Target, the endoribonuclease YbeY from Bacillota: MATNNKVEISIEQKEVKIEPGIKLLMRRTCHAVLLGEEFKDKCEIGIRIVNDEIIQELNRVHRNIDEPTDVLSFPIGENGVYEKNPSTGAVILGDIVINAQRVVEQAEKYRHSVQREFAYLTAHSMLHLLGYDHVNGGLEEVRMREKEEAVLTQLGLAKGTNYYMED

Starting minibinder: DPELQRRLDALAEKYQRIQRRPGGRPSADAELRAEYDSLGEDAEAAGAAEPLIVVLRIVRRLLARRQ

The two are predicted to dock like this:
């Protein structure tokens, strides 16, 4: 896999301090998913870190669900057909919107680090952008969970692991 | 601002209708992009609440990335 995939990450909320290294971890998570899926094209992915209020409004206007959620994914194209950036030739996979407040709440609830929770939601959303859909349940859902945990383990974030990043 | 919210709701419904069509691509619809751009500019000029401004910024960038 080429190392020049473009993962643009923007912080669009003030409620949660995003610790140093979180953006790097999310980029590494995206790369690990792409590698595990043997996705060989250059990719562009956008990630936006928001709060409850912003994600609820996105959920309401684009999903008709007036509730906060932990993550929303916006894949580009339909039926597995992706567009390419004409300047770079990169496949535009889509965008991921992550609710930082829910990350903190879920990390506490599940007794995981905030780092693991950010990486988990990133990996989960990446699999959705690549066409996985756990709505059908069964084997596909199990495969998604296995792929997510494999990625987290590769990043040193297996269940029960404390993750430390230096500034 | 209720008027800005009504405009957002109308555009979001148009977005969803385009997306649900076979082969539908909201980012390829130049009118939809222009309407979101105009709404975003109007919201900024009116000093709309931060959540609305951020939502519009996100959607406008989603639509623009495909160009």
């Amino acid at each position: 896999m080429a190392t020049n995939n473009k993962v643009e990450i923007s912080i669009e909320q003030k409620e949660v301090k995003i610790e140093p290294g979180i953006k790097l971890l999310m980029r590494r998570t995206c790369h690990a998913v792409l590698l595990g899926e043997e996705f060989k094209d250059k990719c562009e992915i956008g990630i936006r870190i928001v709060n409850d209020e912003i994600i609820q409004e996105l959920n309401r206007v684009h999903r008709n669900i007036d509730e906060p959620t932990d993550v929303l994914s916006f894949p580009i194209g339909e039926n597995g057909v992706y567009e390419k950036n004409p300047s770079t030739g990169a496949v535009i996979l889509g965008d991921i919107v992550i609710n930082a407040q829910r990350v903190v709440e879920q990390a506490e609830k599940y007794r995981h680090s905030v780092q693991r929770e950010f990486a988990y939601l990133t990996a989960h959303s990446m699999l959705h952008l690549l066409g996985y859909d756990h709505v059908n349940g069964g084997l596909e859902e199990v495969r998604m969970r296995e792929k997510e945990e494999a990625v987290l383990t590769q990043l040193g974030l297996a269940k029960g692991t404390n993750y430390y990043m230096e500034d | 601002d209720p008027e800005l919210q009504r405009r957002l709701d109308a555009l979001a419904e148009k977005y969803q209708r385009i997306q649900r069509r076979p082969g539908g691509r909201p980012s390829a619809d130049a009118e939809l992009r222009a309407e979101y751009d105009s709404l975003g500019e109007d919201a900024e000029a009116a000093g709309a609440a931060e959540p609305l401004i951020v939502v519009l910024r996100i959607v406008r960038r989603l639509l623009a990335r495909r160009q």

All structures and outcomes below were computed with a structural model, and although plausible, none has been checked by experiment.

## Step 1: Arg65Gln

Arg65Gln was strongly disfavored by the calculation. In binder helix 3, Arg65 had formed salt bridges with target Glu8 and Asp95, despite lying near the positive target Arg48. With neutral glutamine the model could not place the binder reliably, suggesting that this charge helped anchor it.

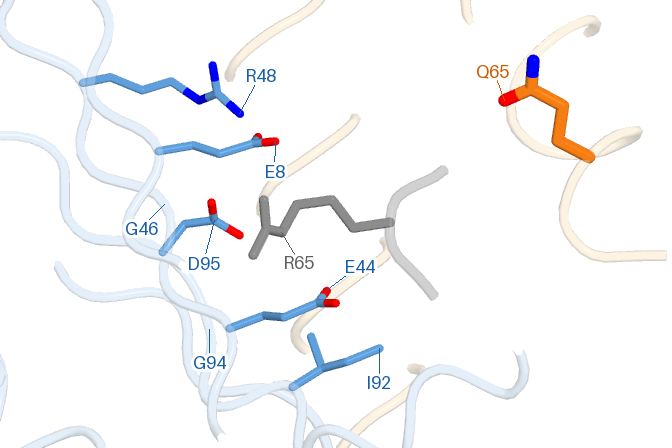
Arg65Gln overlaid on the earlier pose near target Glu8, Arg48 and Asp95, with the old side chain gray, the new one orange and target residues blue. Dashes in these pictures mark polar contacts in a single prediction; only those that persist from model to model count as bonds in the text.

## Step 2: Val54Ile

Val54Ile improved predicted binding and became the parent sequence. The helix 3 valine had rested against the target's own Ile54; isoleucine kept that contact and also reached target Glu12, probably filling the space better with its extra carbon. The pose shifted too: binder Tyr15 met target Val61, while binder Gln5 lost its hydrogen bond to target Glu57.

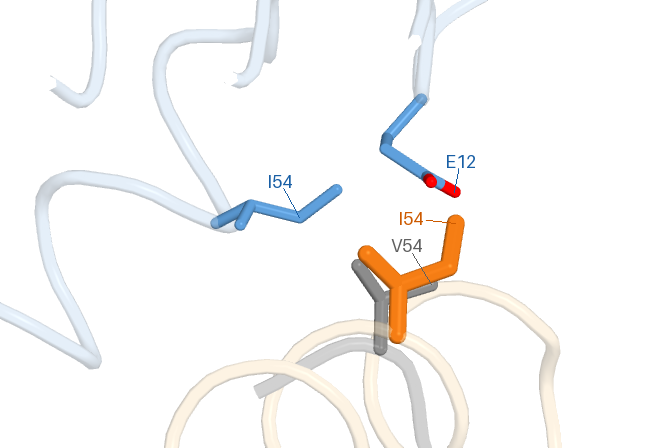
Val54Ile beside target Glu12 and Ile54.

## Step 3: Tyr15Phe

Tyr15Phe left predicted binding essentially unchanged and was not kept. The helix 1 tyrosine had touched target Val61 and hydrogen-bonded to target His62. Phenylalanine lay against His62 instead, so an aromatic ring seemed sufficient without the hydroxyl.

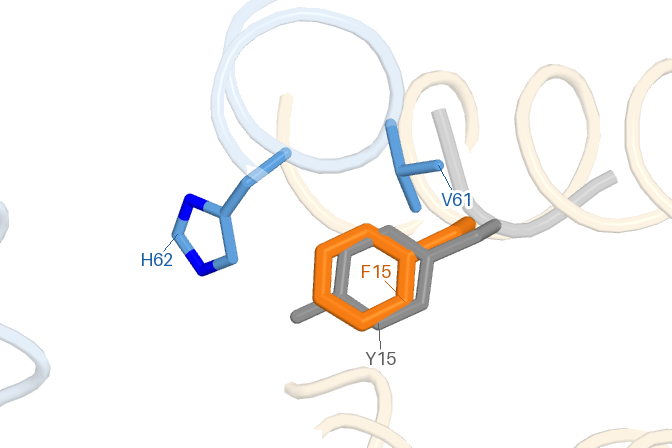
Tyr15Phe with target Val61 and His62.

## Step 4: Leu62Arg

Leu62Arg ranked lower than the parent sequence. In helix 3, leucine had packed against target Phe74 and Asp95. Arginine kept the Phe74 contact and hydrogen-bonded to the backbone of target Pro75, but left Asp95 rather than pairing with it. A long, charged side chain may suit this site less than a compact hydrophobic one.

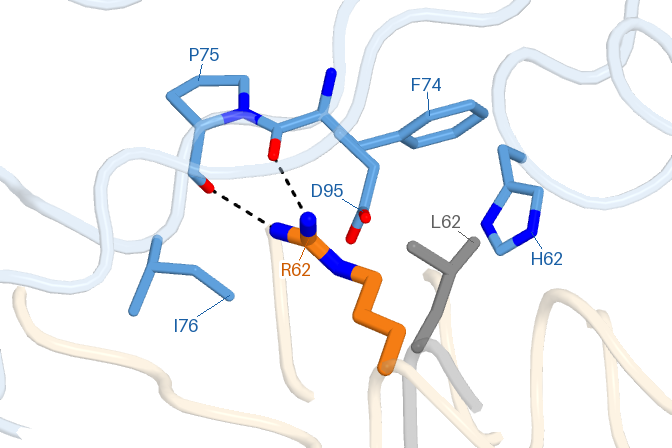
Leu62Arg among target Phe74, Pro75 and Asp95.

## Step 5: Arg65Glu

The calculation strongly disfavored Arg65Glu. In the parent sequence, Arg65 formed a salt bridge with target Asp95, which glutamate would be expected to repel. No dependable pose emerged, as with glutamine, pointing again to a need for arginine's charge or reach.

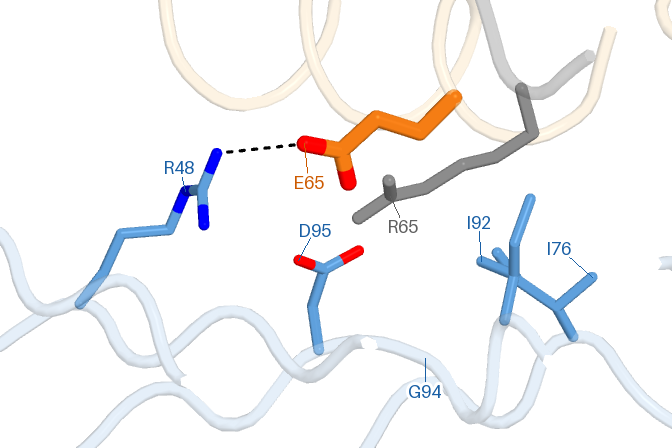
Arg65Glu near target Arg48, Ile92 and Asp95.

## Step 6: Gln16Asp

Predicted binding was reduced by Gln16Asp. From helix 1, glutamine had hydrogen-bonded to the backbone of target Arg60 and Val61 and leaned on target Asn64. Aspartate bonded to Asn64 but lost both backbone links, probably because it is shorter and cannot donate hydrogen bonds to carbonyls.

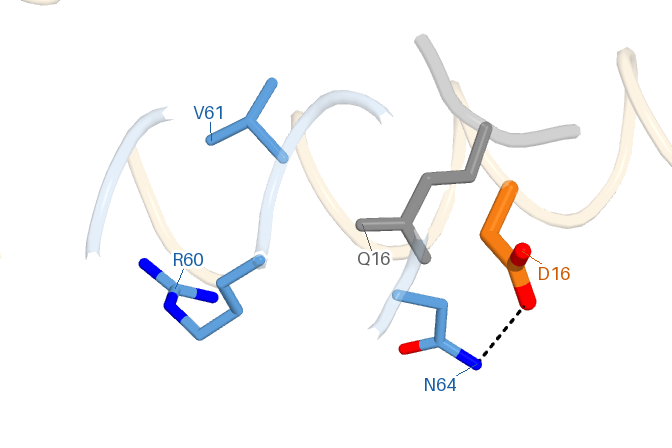
Gln16Asp with target Arg60, Val61 and Asn64.

## Step 7: Pro51Ile

Pro51Ile ranked far lower. Proline, in helix 3, had sat against target Glu53, and with isoleucine the model found no convincing placement for the binder. The branched side chain may have crowded this contact, or proline's rigid backbone may have been needed.

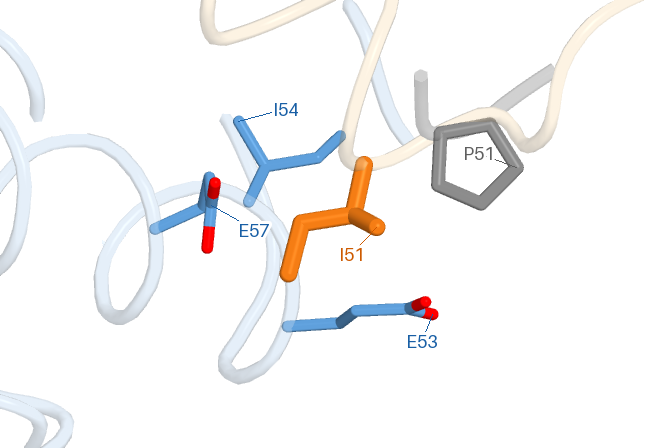
Pro51Ile overlaid on the earlier pose, beside target Glu53, Ile54 and Glu57.

## Step 8: Pro51Tyr

Pro51Tyr also fell far below the parent sequence. With a large aromatic ring replacing the proline next to target Glu53, the binder's position was again uncertain. Both replacements added bulk and removed the backbone constraint, so those explanations could not be separated.

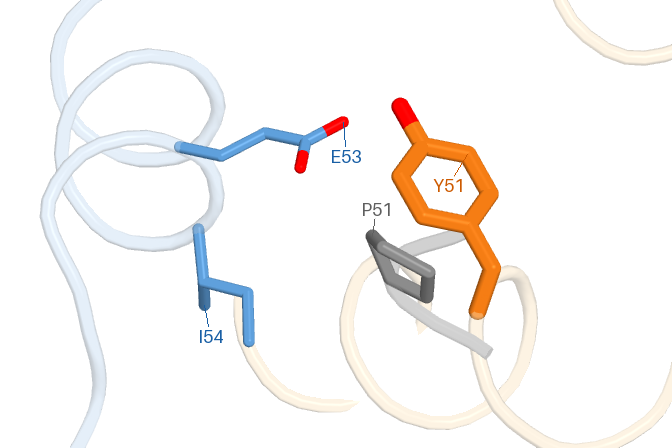
Pro51Tyr overlaid on the earlier pose, beside target Glu53 and Ile54.

## Step 9: Asp9Pro

Asp9Pro was disfavored. In helix 1, aspartate had formed a salt bridge with target Arg60, though it also lay near the like-charged target Glu57. Proline only grazed Arg60. Losing the bridge was a likely cost, and proline can also distort a helix.

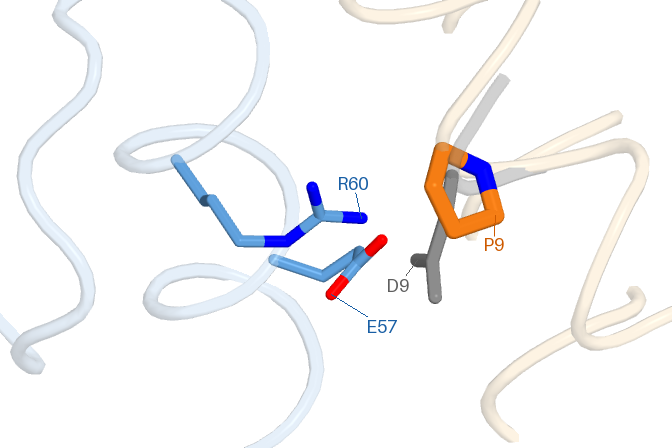
Asp9Pro near target Glu57 and Arg60.

## Step 10: Asp9Glu

Asp9Glu reduced predicted binding. Glutamate preserved the negative charge and suits helices, yet it too lost the salt bridge and hardly reached target Arg60. The pairing apparently depended on aspartate's shorter length as well as its charge.

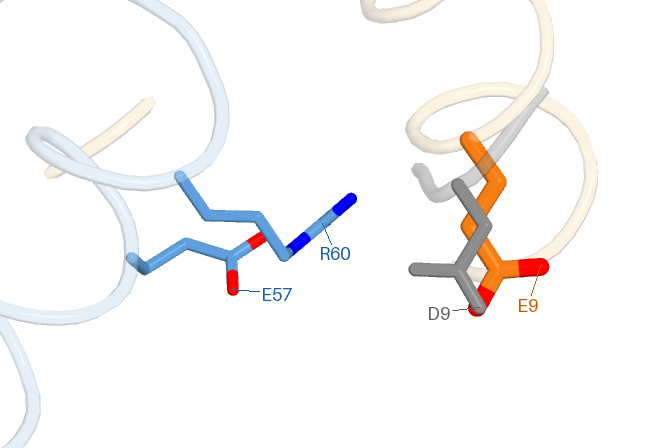
Asp9Glu near target Glu57 and Arg60.

## Step 11: Ala12Met

Ala12Met ranked much lower. Methionine touched target Val61 from helix 1, as alanine had, but its neighbors rearranged: binder Tyr15 lost Val61, and binder Leu8 moved from target Glu57 to Val61. The longer side chain probably disturbed a close fit between the helix and the target.

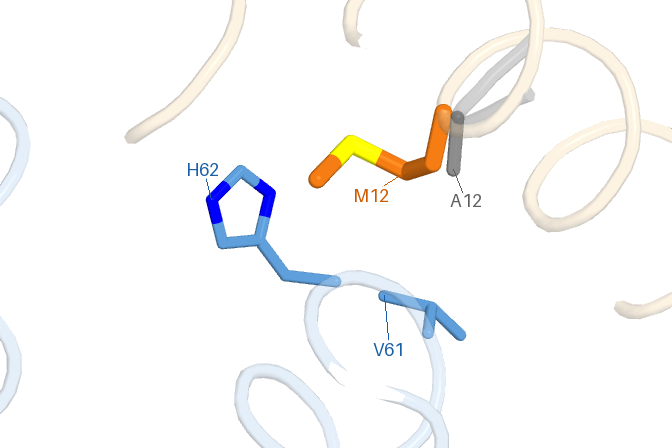
Ala12Met with target Val61 and His62, the old binder overlaid on the new pose.

## Step 12: Leu62Ile

Leu62Ile was strongly favored by the calculation and was carried forward in the parent sequence. Isoleucine touched the same target residues as leucine, Phe74 and Asp95, so the contacts alone did not explain the gain. Branching nearer the backbone may have given a snugger fit.

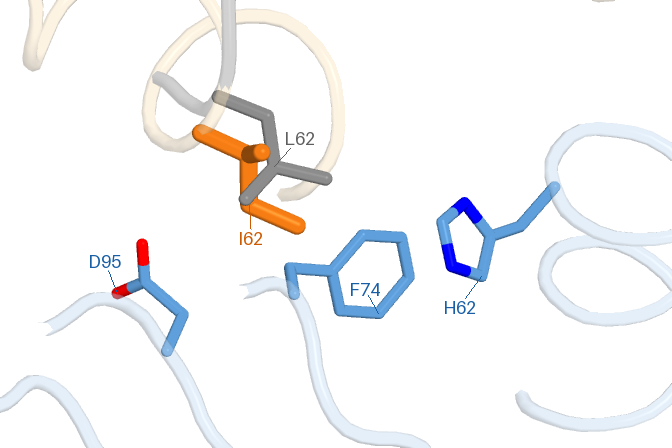
Leu62Ile among target His62, Phe74 and Asp95.

## Step 13: Pro2Ala

Pro2Ala ranked lower. Neither residue, at the start of helix 1, made lasting contact with the target. Elsewhere, binder Tyr15 lost its hydrogen bond to target His62 and binder Arg65 gained a salt bridge with target Glu44. The effect was presumably indirect, and its cause remained unclear.

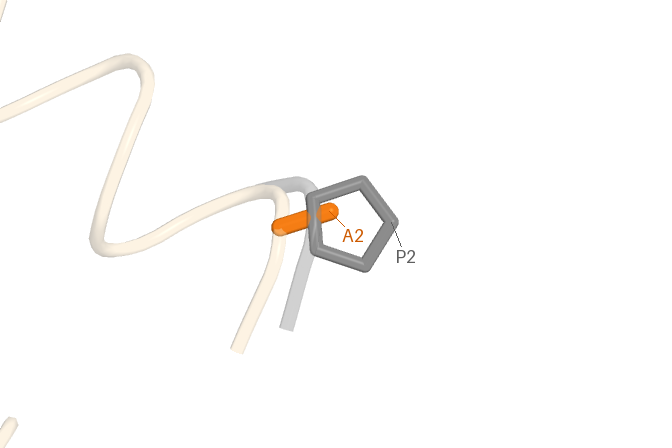
Pro2Ala, with no target residue close enough to be drawn.

## Step 14: Ser27Phe

With Ser27Phe, predicted binding was reduced. This binder loop serine had only brushed target Ile76, whereas phenylalanine reached target Phe74. However, binder Tyr15 and Gln19 lost their hydrogen bonds to target His62, and Tyr15 left target Val61. The new aromatic contact seemingly came at the expense of helix 1.

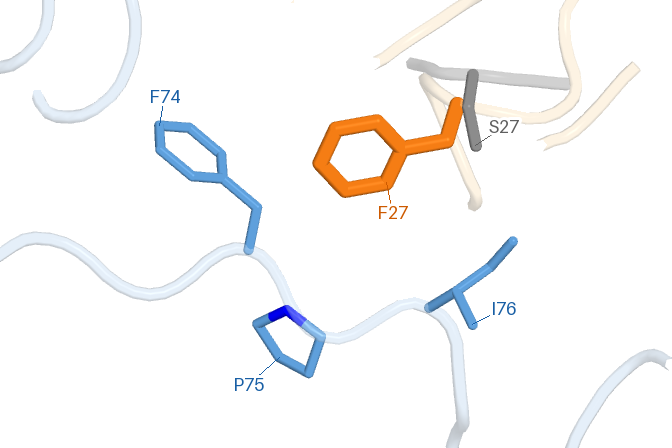
Ser27Phe beside target Phe74, Pro75 and Ile76.

## Step 15: Ile62His

The calculation disfavored Ile62His. Histidine stayed against target Phe74 but gave up isoleucine's contact with target Asp95, and binder Arg65 lost its packing against Asp95 too. Like arginine earlier, a polar residue appeared to fit here less well than a branched aliphatic one.

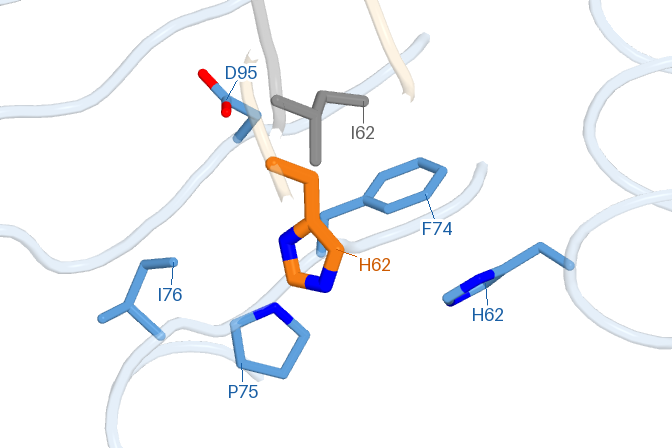
Ile62His among target His62, Phe74 and Asp95.

## Step 16: Tyr36Phe

Tyr36Phe ranked higher and joined the parent sequence. In binder helix 2, both rings made only marginal contact with target Val61, so no new interaction accounted for the result. Removing the hydroxyl may have suited the nonpolar valine or the binder's own packing.

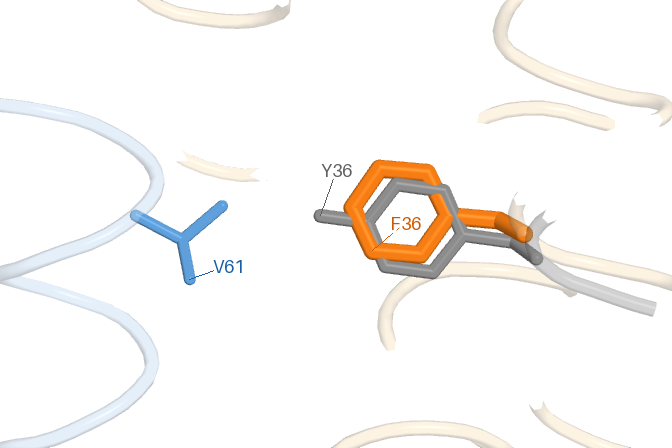
Tyr36Phe near target Val61.

## Step 17: Arg25Thr

Arg25Thr ranked about level with the parent sequence and was not adopted. The binder loop arginine had hydrogen-bonded to the backbone of target Ile76, while threonine merely skimmed target Glu78. That bond apparently contributed little.

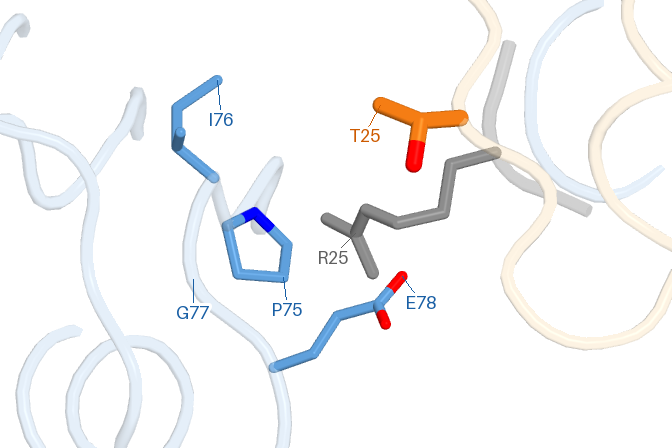
Arg25Thr beside target Ile76 and Glu78.

## Step 18: Leu52Met

Predicted binding was about the same with Leu52Met, and leucine was retained. Neither side chain at this helix 3 position consistently touched the target, which probably explains why one hydrophobic residue could stand in for the other.

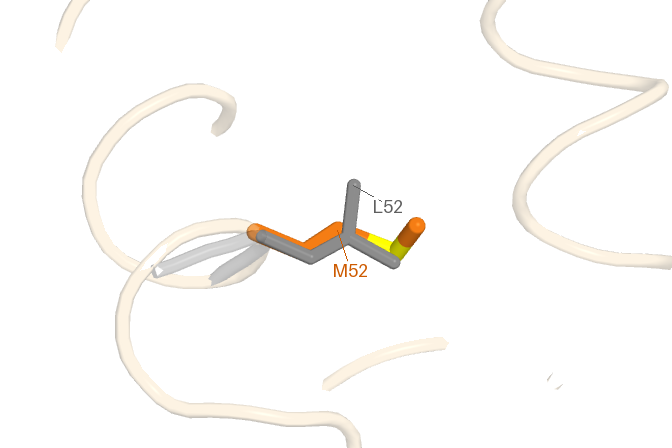
Leu52Met, with no target residue within drawing range.

## Step 19: Ala12Leu

Ala12Leu was strongly disfavored. Leucine kept alanine's contact with target Val61, but binder Tyr15 came away from target His62 and binder Gln16 lost its hydrogen bond to the Val61 backbone. As with methionine, the extra bulk seemed to disrupt the neighboring contacts.

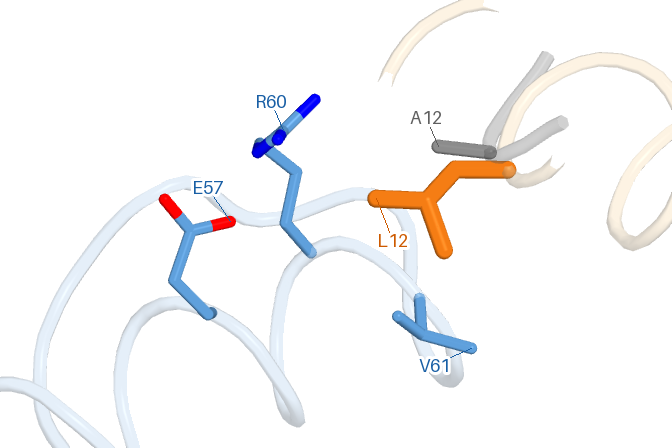
Ala12Leu near target Glu57, Arg60 and Val61.

## The resulting design and its interface

The best design, Tyr36Phe/Val54Ile/Leu62Ile, ranked far above the starting minibinder and had a confidently predicted interface.

Final sequence: DPELQRRLDALAEKYQRIQRRPGGRPSADAELRAEFDSLGEDAEAAGAAEPLIIVLRIVRRILARRQ

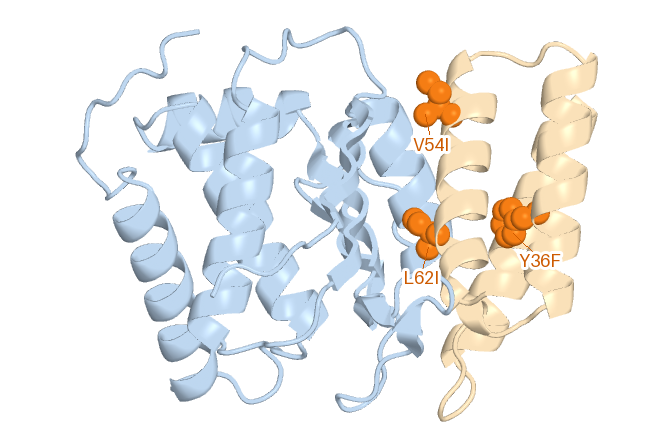
The whole final complex, with the target pale blue, the binder pale orange and side chains that differ from the start as orange spheres.

On binder helix 3, the predictions favored branched hydrophobic residues: isoleucine at position 54 against target Glu12 and Ile54, and at position 62 against target Phe74 and Asp95. They also favored keeping Arg65 paired with target Asp95 and Pro51 against target Glu53. Binder Val55, Ile58, Arg61 and Arg66 completed this face but were not varied.

On helix 1, the predictions favored aspartate at position 9 for target Arg60, a small alanine at 12 against target Val61, and glutamine at 16 to bond with the target backbone. Either tyrosine or phenylalanine served at 15, beside target His62. Outside the main contacts, phenylalanine was preferred at binder position 36 and proline at 2.

The calculation argued most strongly against enlarging binder Ala12 or Pro51 and against neutralizing or reversing the charge of Arg65. It also disfavored polar residues at binder position 62, shortening Gln16 to aspartate, replacing Asp9 even with glutamate, and adding a bulky ring at loop position 27.